# Mutating a minibinder against a bacterial DUF7662 domain-containing protein

Target, a bacterial DUF7662 domain-containing protein (possibly one domain of it): MAKQPEFKKYLPLEEWFAHQPKRLKEIELSFDQVEEILGAPLPASATKLQTWWTNFHPKIQSHRTAWLNNGWIVAKFDLAARRVKFVQGSVDKKC

Starting minibinder, 89 residues: SMEKEKIIKKIMKLVKKLAKRISKKKAKKFIKKIEKNLKKLSVEKLKLLLKQAEIYVKVAKNMKSPENVEGLLNNFIIAIFSMLFEDDD

Backbone model:
């Protein structure tokens, strides 16, 4: 499967993170809220695989750039509860 | 190699900083598991993990809850295993 459609799928999430207040330190979302932001359901891998929610993976990661490019990292997640918590990272792209 | 060992020592110093924020029993388990598996990774992958550990220590300074710090350590372990399994494909 081509990689380009996956990048476009997560652009709404990346835009959502880009518009968060800069003073905000933590964001917790349900998977339902993530799907609302995306305008589409999460893939089965996001609900079944812990590695989907890690912050680094050596392979190309289209979905992780949605939060990483905006200086956010996943602090914790719960697949059974369908929740994820993001915290501000130290990505220097922001001022 | 000596470069590999130096990077692992740097990572473990940062991991131990995070581990001070959780119970001693859990900290000991995280430290042992992380160090064992770091030794299996290439220098390239270790450099990525060092950068991640540096970020986690900085972020953890703003965390009040040991649960959130434990989450970062668990995320770190999952990332290590993801990198280990990459060679089995």
């Amino acid at each position: 499967m081509a990689k380009q459609p996956e990048f476009k799928k997560y652009l709404p999430l990346e835009e959502w993170f880009a518009h968060q207040p800069k003073r905000l330190k933590e964001i917790e979302l349900s998977f339902d809220q993530v799907e609302e932001i995306l305008g589409a359901p999460l893939p089965a891998s996001a609900t079944k695989l812990q590695t989907w929610w890690t912050n680094f993976h050596p392979k190309i990661q289209s979905h992780r750039t949605a939060w990483l490019n905006n200086g956010w990292i996943v602090a914790k997640f719960d697949l059974a509860a369908r929740r994820v918590k993001f915290v501000q990272g130290s990505v220097d792209k922001k001022c | 190699s000596m470069e590999k060992e130096k990077i692992i020592k740097k990572i473990m110093k940062l991991v131990k900083k995070l581990a001070k924020r959780i119970s001693k029993k859990k900290a000991k388990k995280f430290i042992k598991k992380i160090e064992k598996n770091l030794k299996k990774l290439s220098v390239e992958k270790l450099k990525l993990l060092l950068k991640q550990a540096e970020i986690y220590v900085k972020v953890a300074k703003n965390m009040k809850s040991p649960e959130n710090v434990e989450g970062l350590l668990n995320n770190f372990i999952i990332a290590i295993f993801s990198m280990l399994f990459e060679d089995d494909d």

The site on the target combined helical residues (Gln50, Thr51, Trp53), a loop from Thr54 to Lys59, strand residues (Glu26, Ile73 to Phe77, Lys85, Val87, Gln88) and the loop residue Gly89. Binding was never measured; all structures and outcomes here are computational predictions.

A script chose the mutations, all in the binder, and each candidate was built on the running best and compared with it. The starting design could not be placed reliably on the target.

## Candidate 1: p.Ile55Leu and p.Ile78Val

The pair was superior to the start by the score and became the running best. A defined complex appeared, with Val78 in binder helix 4 resting against target Gln50, Thr51 and Thr54, and Leu55 in helix 3 grazing target Ile73. Valine, a carbon smaller than isoleucine, may have fitted the threonines more closely, but neither mutation was tested alone.

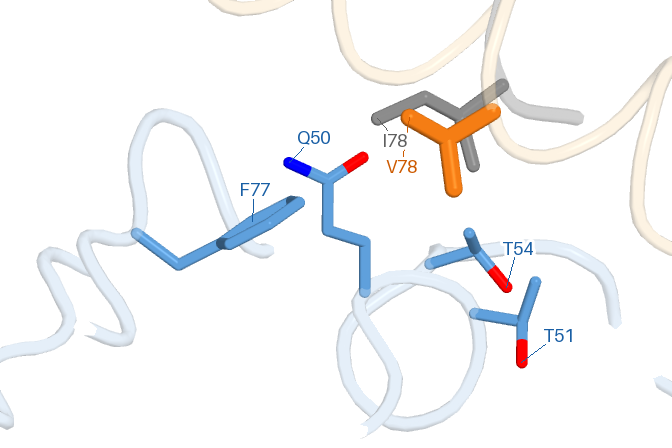
p.Ile78Val with target Gln50, Thr51, Thr54 and Phe77; in close-ups the old side chain is gray, the new one orange and the target's residues blue. Each close-up shows one of several predicted models, with close polar atoms joined by dashes; a bond that most other predictions lack is treated as absent in the text.

## Candidate 2: p.Gly71Ser

By the score, this candidate was far inferior. Gly71 in helix 4 had lightly touched target Ala75, and with serine the binder had no reliable placement. The helix probably passed too close to the target strand to leave room for a side chain.

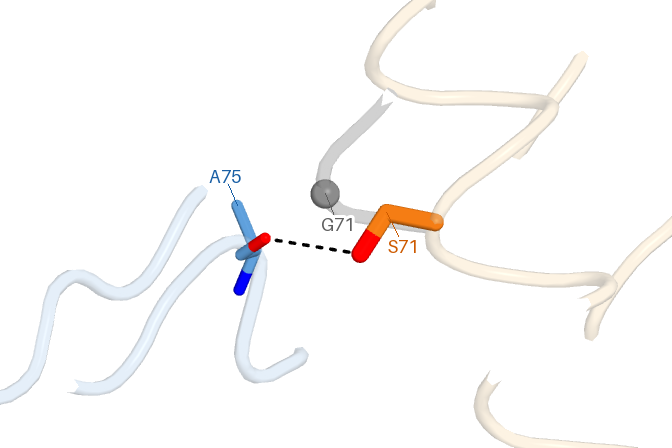
p.Gly71Ser with target Ala75.

## Candidate 3: p.Glu67Asp and p.Asn68Tyr

This pair was inferior by the score. In helix 4, Glu67 had formed a salt bridge with target Lys76, and Asn68 had hydrogen-bonded to target Glu26 and Lys85. The mutant's position was uncertain. Tyrosine may have been too bulky for that polar spot, though the shorter acid could also have contributed.

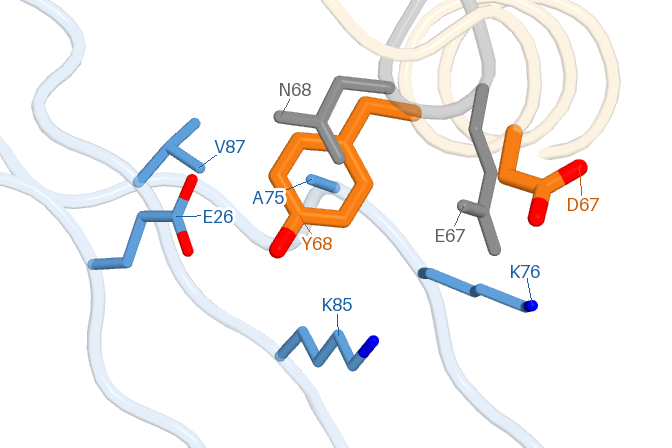
p.Asn68Tyr and p.Glu67Asp with target Glu26, Ala75, Lys76, Lys85 and Val87.

## Candidate 4: p.Leu48Trp, p.Leu55Val and p.Glu67Met

The score rated the triple mutant inferior, and no dependable complex formed. Leu48 in helix 3 had lain against target Phe56, Leu55 had brushed target Ile73, and Glu67 had paired with target Lys76. Added bulk at 48, shorter reach at 55 and lost charge at 67 were all possible causes.

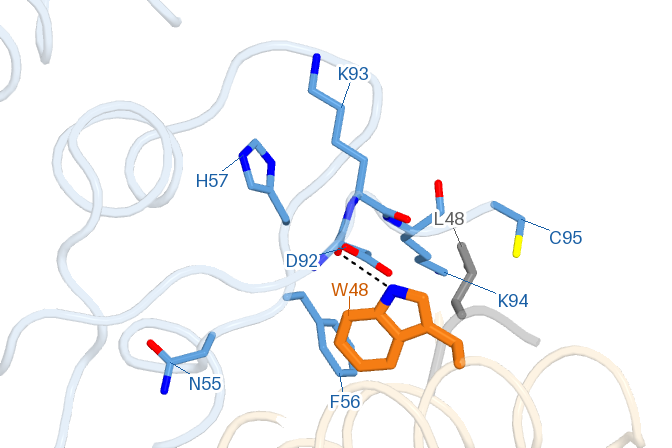
p.Leu48Trp with target Asn55, Phe56, His57 and Asp92 to Cys95.

## Candidate 5: p.Leu48Phe and p.Gln52Met

The result was inferior by the score. Leu48 and Gln52, a turn apart on helix 3, had both leaned on target Phe56, and their replacement left the binding mode unresolved. Both aromatics tried at 48 had now accompanied this outcome, suggesting that a ring fitted poorly, although neither came alone.

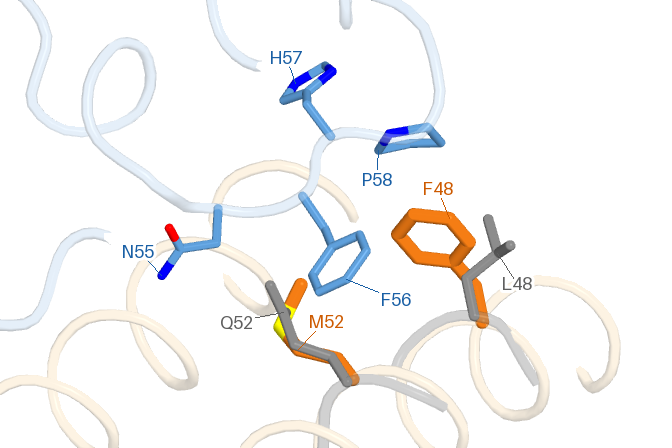
p.Leu48Phe and p.Gln52Met with target Asn55, Phe56, His57 and Pro58.

## Candidate 6: p.Tyr56Phe

This single mutation proved inferior by the score. Tyr56 in helix 3 had packed against target Asn55 and Ile73 while hydrogen-bonding to that asparagine. Phenylalanine lacks only the hydroxyl, yet the binder could no longer be placed with confidence, implying that the hydrogen bond helped to orient it.

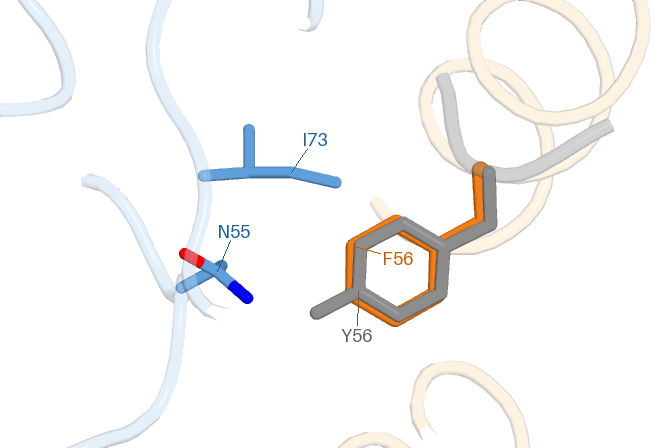
p.Tyr56Phe with target Asn55 and Ile73.

## Candidate 7: p.Leu55Phe and p.Asn75Ser

Together these were inferior by the score, with no well-defined complex. Binder Asn75 in helix 4 had rested on target Thr54 and hydrogen-bonded to the backbone of target Asn55, while Leu55 had only skimmed target Ile73. Serine may have been too short to reach the backbone, or phenylalanine too large at 55.

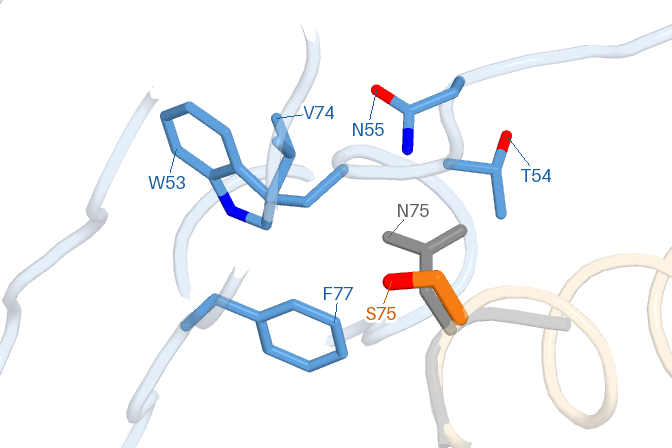
p.Asn75Ser with target Trp53, Thr54, Asn55, Val74 and Phe77.

## Candidate 8: p.Leu48Met, p.Met63Ile and p.Glu67Asp

This combination was superior by the score, and all three mutations were carried forward. Met48 packed against target Pro58, where leucine had met target Phe56, and binder Glu86 gained a salt bridge with target Lys59. Other contacts weakened: Ile63, in the loop before helix 4, only grazed target Val87, on which methionine had rested; Asp67 kept just a light touch on target Lys76; and binder Asn75 lost its bond to the backbone of target Asn55.

The gains along the target loop may have outweighed these losses. The salt bridge at 67 appeared dispensable, which made Tyr68 the likelier problem in candidate 3.

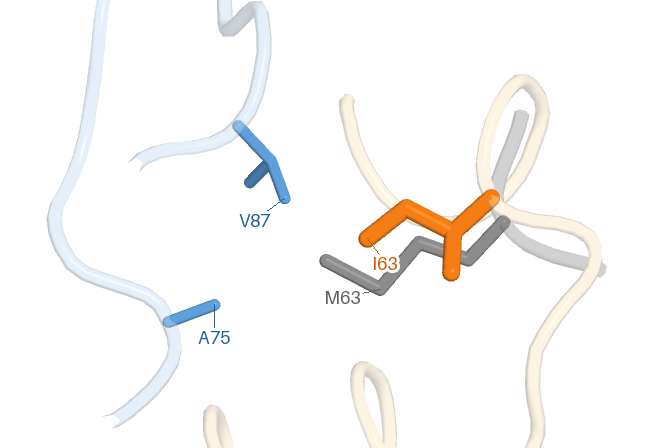
p.Met63Ile with target Ala75 and Val87.

## Candidate 9: p.Gln52Glu

By the score, this candidate was about level with the running best, and it was not kept. Glutamate lay against target Phe56 as glutamine had, suggesting that their shared shape mattered more than charge.

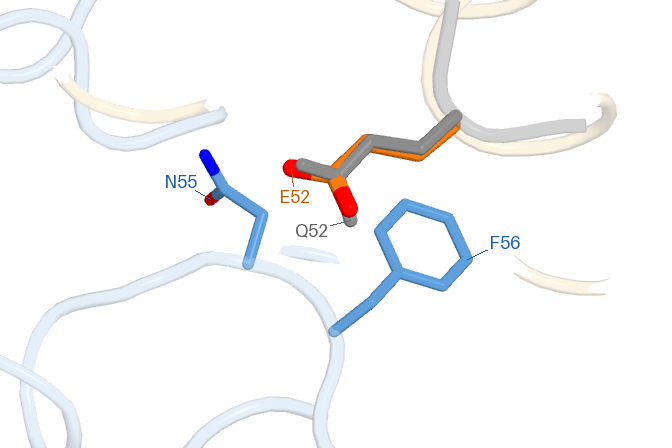
p.Gln52Glu with target Asn55 and Phe56.

## Candidate 10: p.Tyr56Phe and p.Ala79Phe

The double mutant was far inferior by the score and had no trustworthy placement. It again removed the hydroxyl that bonded to target Asn55. It also put a large ring in helix 4 where Ala79 had sat against target Thr54, which may have added crowding.

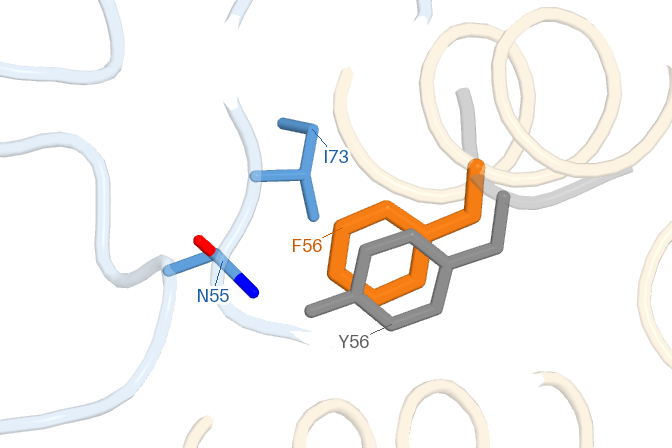
p.Tyr56Phe with target Asn55 and Ile73.

## Candidate 11: p.Gln52Glu and p.Leu55Lys

The score placed this pair as inferior. Glu52 only brushed target Asn55 and Phe56, where glutamine had packed against the ring. Leu55 had lightly touched target Phe56 and Ile73, and lysine kept only the latter contact. Since Glu52 alone had made little difference, the likelier cost was a charged lysine beside hydrophobic residues.

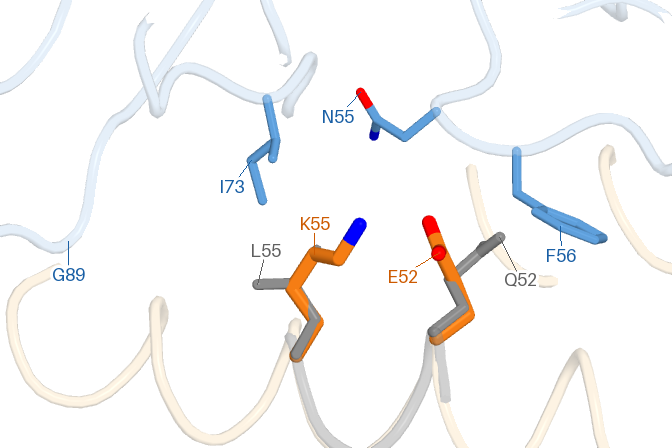
p.Leu55Lys and p.Gln52Glu with target Asn55, Phe56, Ile73 and Gly89.

## Candidate 12: p.Asn68Glu

This mutation was far inferior by the score. Asn68 had hydrogen-bonded to both target Glu26 and Lys85, and with glutamate no clear binding mode remained. An amide can serve an acid and a base at once, whereas the longer, negative side chain may have crowded the site and repelled target Glu26.

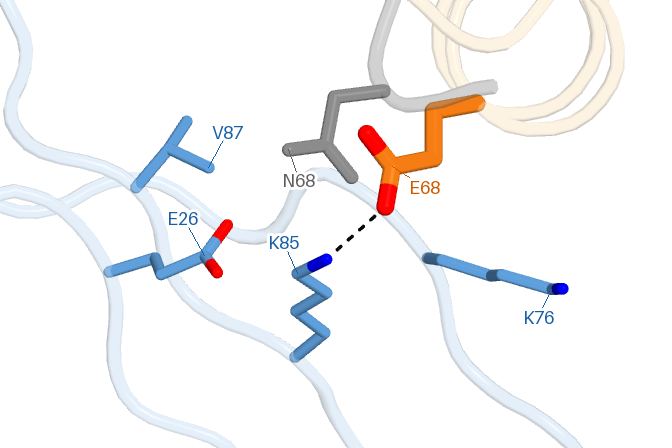
p.Asn68Glu with target Glu26, Lys76, Lys85 and Val87.

## Candidate 13: p.Asn68Asp and p.Glu86Gly

These two were inferior by the score, although the complex held together. Asp68 formed salt bridges with target Lys76 and Lys85 and packed against the latter, but sat near the like charge of target Glu26. In the binder's terminal loop, glycine gave up the packing of Glu86 against target Pro58 and Lys59, along with its salt bridge. Binder Asn75 also switched its backbone partner from target Val74 to Asn55. Either the repulsion or the lost loop contacts could have offset the new ion pairs.

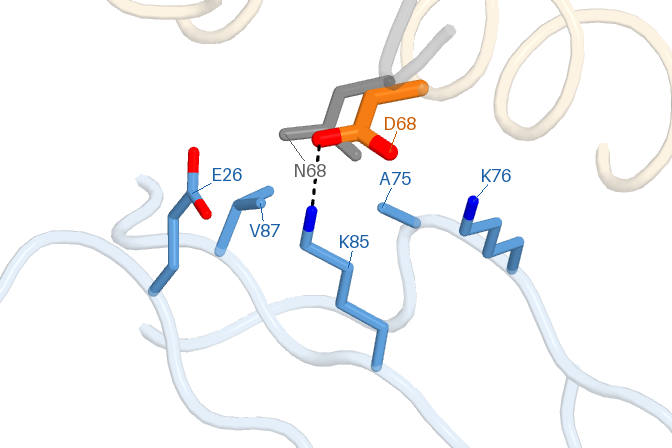
p.Asn68Asp with target Glu26, Ala75, Lys76, Lys85 and Val87.

## Candidate 14: p.Lys58Arg and p.Asn68Thr

Superior by the score, this pair became the running best. Thr68 gave up the hydrogen bond to target Glu26 but kept the one to target Lys85 and packed against that lysine. Nearby, binder Val59 gained contact with target Val87, while binder Asn62 met target Lys25 and hydrogen-bonded to the backbone of target Gln88.

Position 58 in helix 3 made no lasting target contact as lysine or arginine. A compact, neutral threonine may therefore have let the binder settle closer, though an indirect effect of arginine was not excluded.

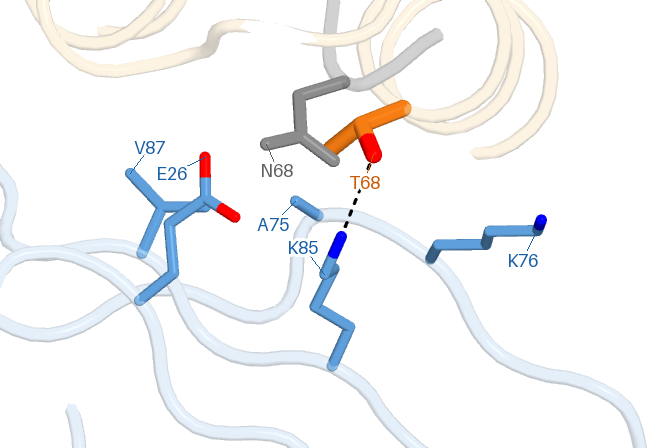
p.Asn68Thr with target Glu26, Ala75, Lys76, Lys85 and Val87.

## Candidate 15: p.Leu72Gln and p.Asn75Asp

The outcome was far inferior by the score, and the binder's placement became unreliable. Leu72 in helix 4 had packed against target Ala75, with a hydrogen bond between their backbones. Binder Asn75 had rested on target Thr54 and bonded to the backbone of target Trp53. Aspartate cannot donate a hydrogen bond to a backbone carbonyl, and glutamine made a hydrophobic contact polar; either could have been responsible.

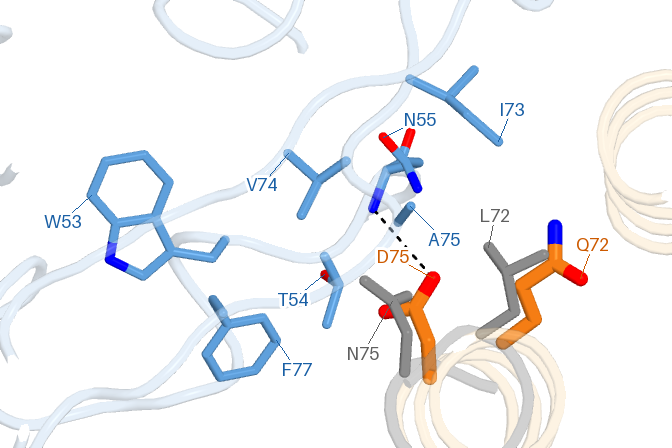
p.Asn75Asp and p.Leu72Gln with target Trp53, Thr54, Asn55, Ile73, Val74, Ala75 and Phe77.

## Candidate 16: p.Ala79Thr

The score found this mutation superior, and it was kept. Ala79 had by then only grazed target Thr54, whereas threonine reached target Phe56 and packed against it. That modest increase in size apparently filled useful space, even though binder Asn75 lost its bond to the backbone of target Trp53.

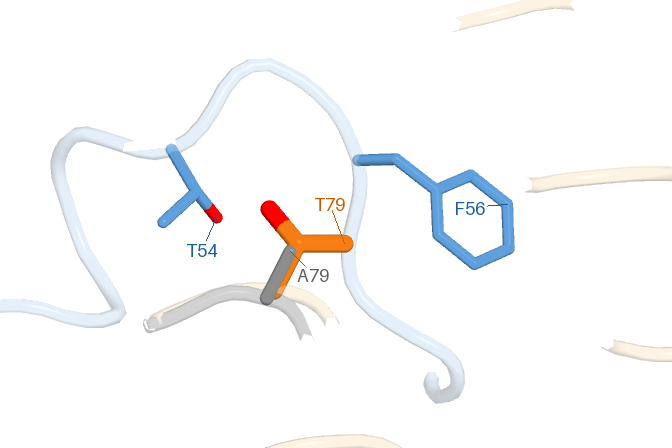
p.Ala79Thr with target Thr54 and Phe56.

## Candidate 17: p.Asn75Trp, p.Thr79Val and p.Met83Gln

This trio was far inferior by the score and yielded no credible complex. Binder Asn75 had packed against target Thr54 and bonded to the backbone of target Val74, while Thr79 and Met83, further along helix 4, had both lain on target Phe56. Tryptophan in the close-fitting position 75 was a plausible cause, as was a more polar residue at 83. Valine at 79 could not be judged separately.

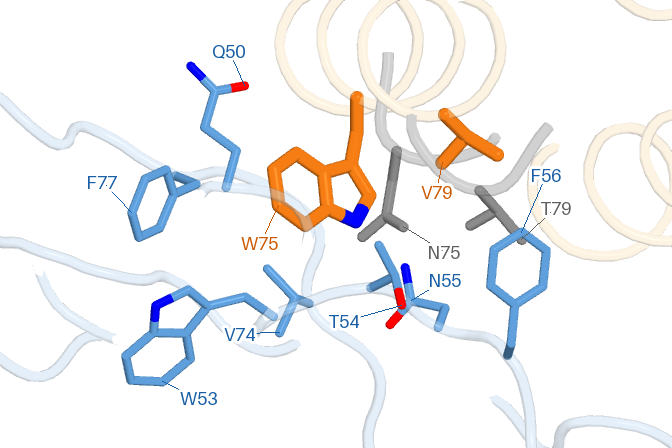
p.Asn75Trp and p.Thr79Val with target Gln50, Trp53, Thr54, Asn55, Phe56, Val74 and Phe77.

## Candidate 18: p.Ile63Phe and p.Asp67Arg

By the score, the pair was far inferior. Phe63 extended isoleucine's contact with target Val87 to target Lys25 and Glu26, and binder Gln52 gained a hydrogen bond to the backbone of target Asn55. However, Arg67 brought a positive charge next to target Lys76, which aspartate had lightly touched, and binder Glu86 no longer rested on target Pro58. Repulsion, or displacement by the larger ring, may have outweighed the added contacts.

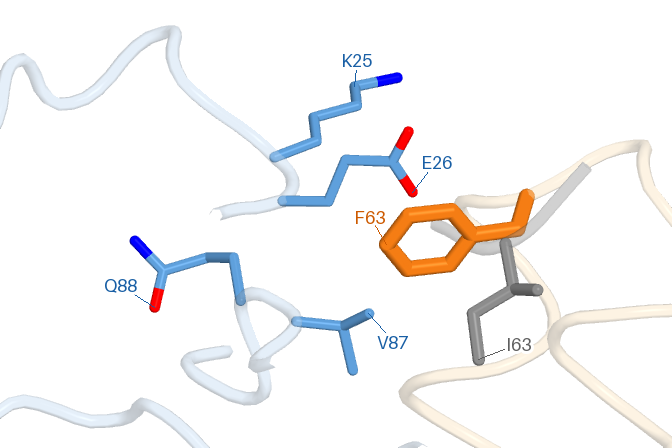
p.Ile63Phe with target Lys25, Glu26, Val87 and Gln88.

## Candidate 19: p.Lys45Phe

This candidate was superior by the score and became the running best. Lys45 in helix 3 had made no persistent target contact, whereas phenylalanine packed against target Pro58. Aromatic rings stack well on proline, and this probably extended the interface at its edge. In this design, Met48 lay against target Phe56.

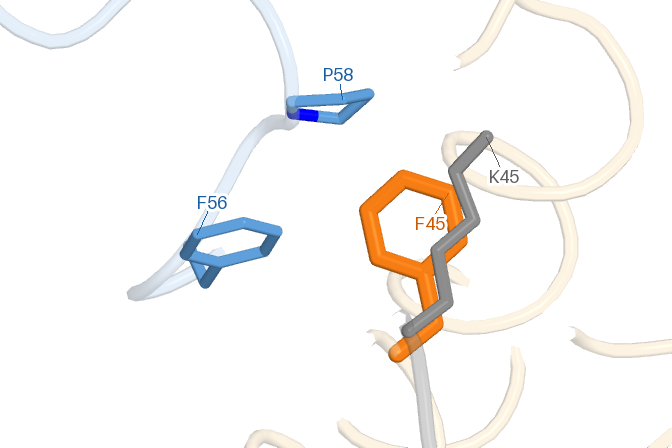
p.Lys45Phe with target Phe56 and Pro58.

## The best design

Candidate 19 was the best overall, far superior to the start by the score and with a confidently predicted interface. It carried p.Lys45Phe, p.Leu48Met, p.Ile55Leu, p.Lys58Arg, p.Met63Ile, p.Glu67Asp, p.Asn68Thr, p.Ile78Val and p.Ala79Thr.

Final sequence: SMEKEKIIKKIMKLVKKLAKRISKKKAKKFIKKIEKNLKKLSVEFLKMLLKQAELYVRVAKNIKSPDTVEGLLNNFIVTIFSMLFEDDD

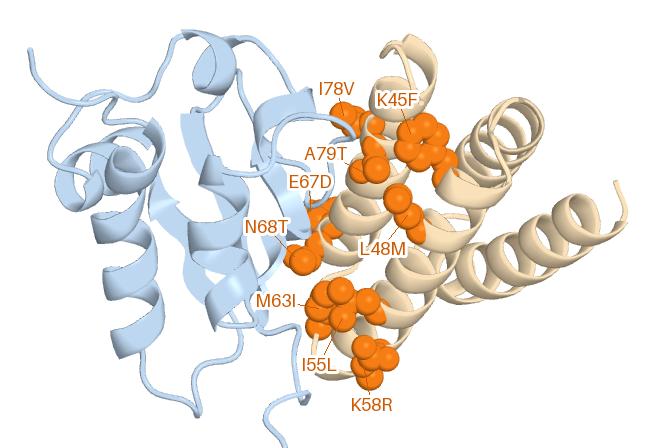
The whole final complex, with the target in pale blue, the binder in pale orange and the side chains that differ from the start as orange spheres.

## What this target wants from a binder

The predictions favored covering target Phe56 and Pro58, using binder Met48, Thr79 and Met83 on the phenylalanine and an aromatic at 45 on the proline. Binder Glu86 added a salt bridge with target Lys59. Small side chains, Val78 and Ser82, lay against the target helix at Thr51.

Along the target strands, the models favored aliphatic binder residues: Leu55, Val59 and Ile63 over target Ile73, Val87 and Gly89, and Leu72 on target Ala75. Binder Gly71 appeared to preserve a close approach. The preferred polar anchors were binder Tyr56 bonding to target Asn55, binder Asn75 bonding to target backbone, and a short, neutral residue at 68 bonding to target Lys85.

The clearest changes to avoid, each tested alone, were serine at 71, loss of the hydroxyl at 56 and glutamate at 68. Less certainly, because they came in combinations, the predictions disfavored aromatics at 48, 55, 63, 68 and 79, positive charge at 55 or 67, and replacement of Leu72, Asn75, Met83 or Glu86 in the binder.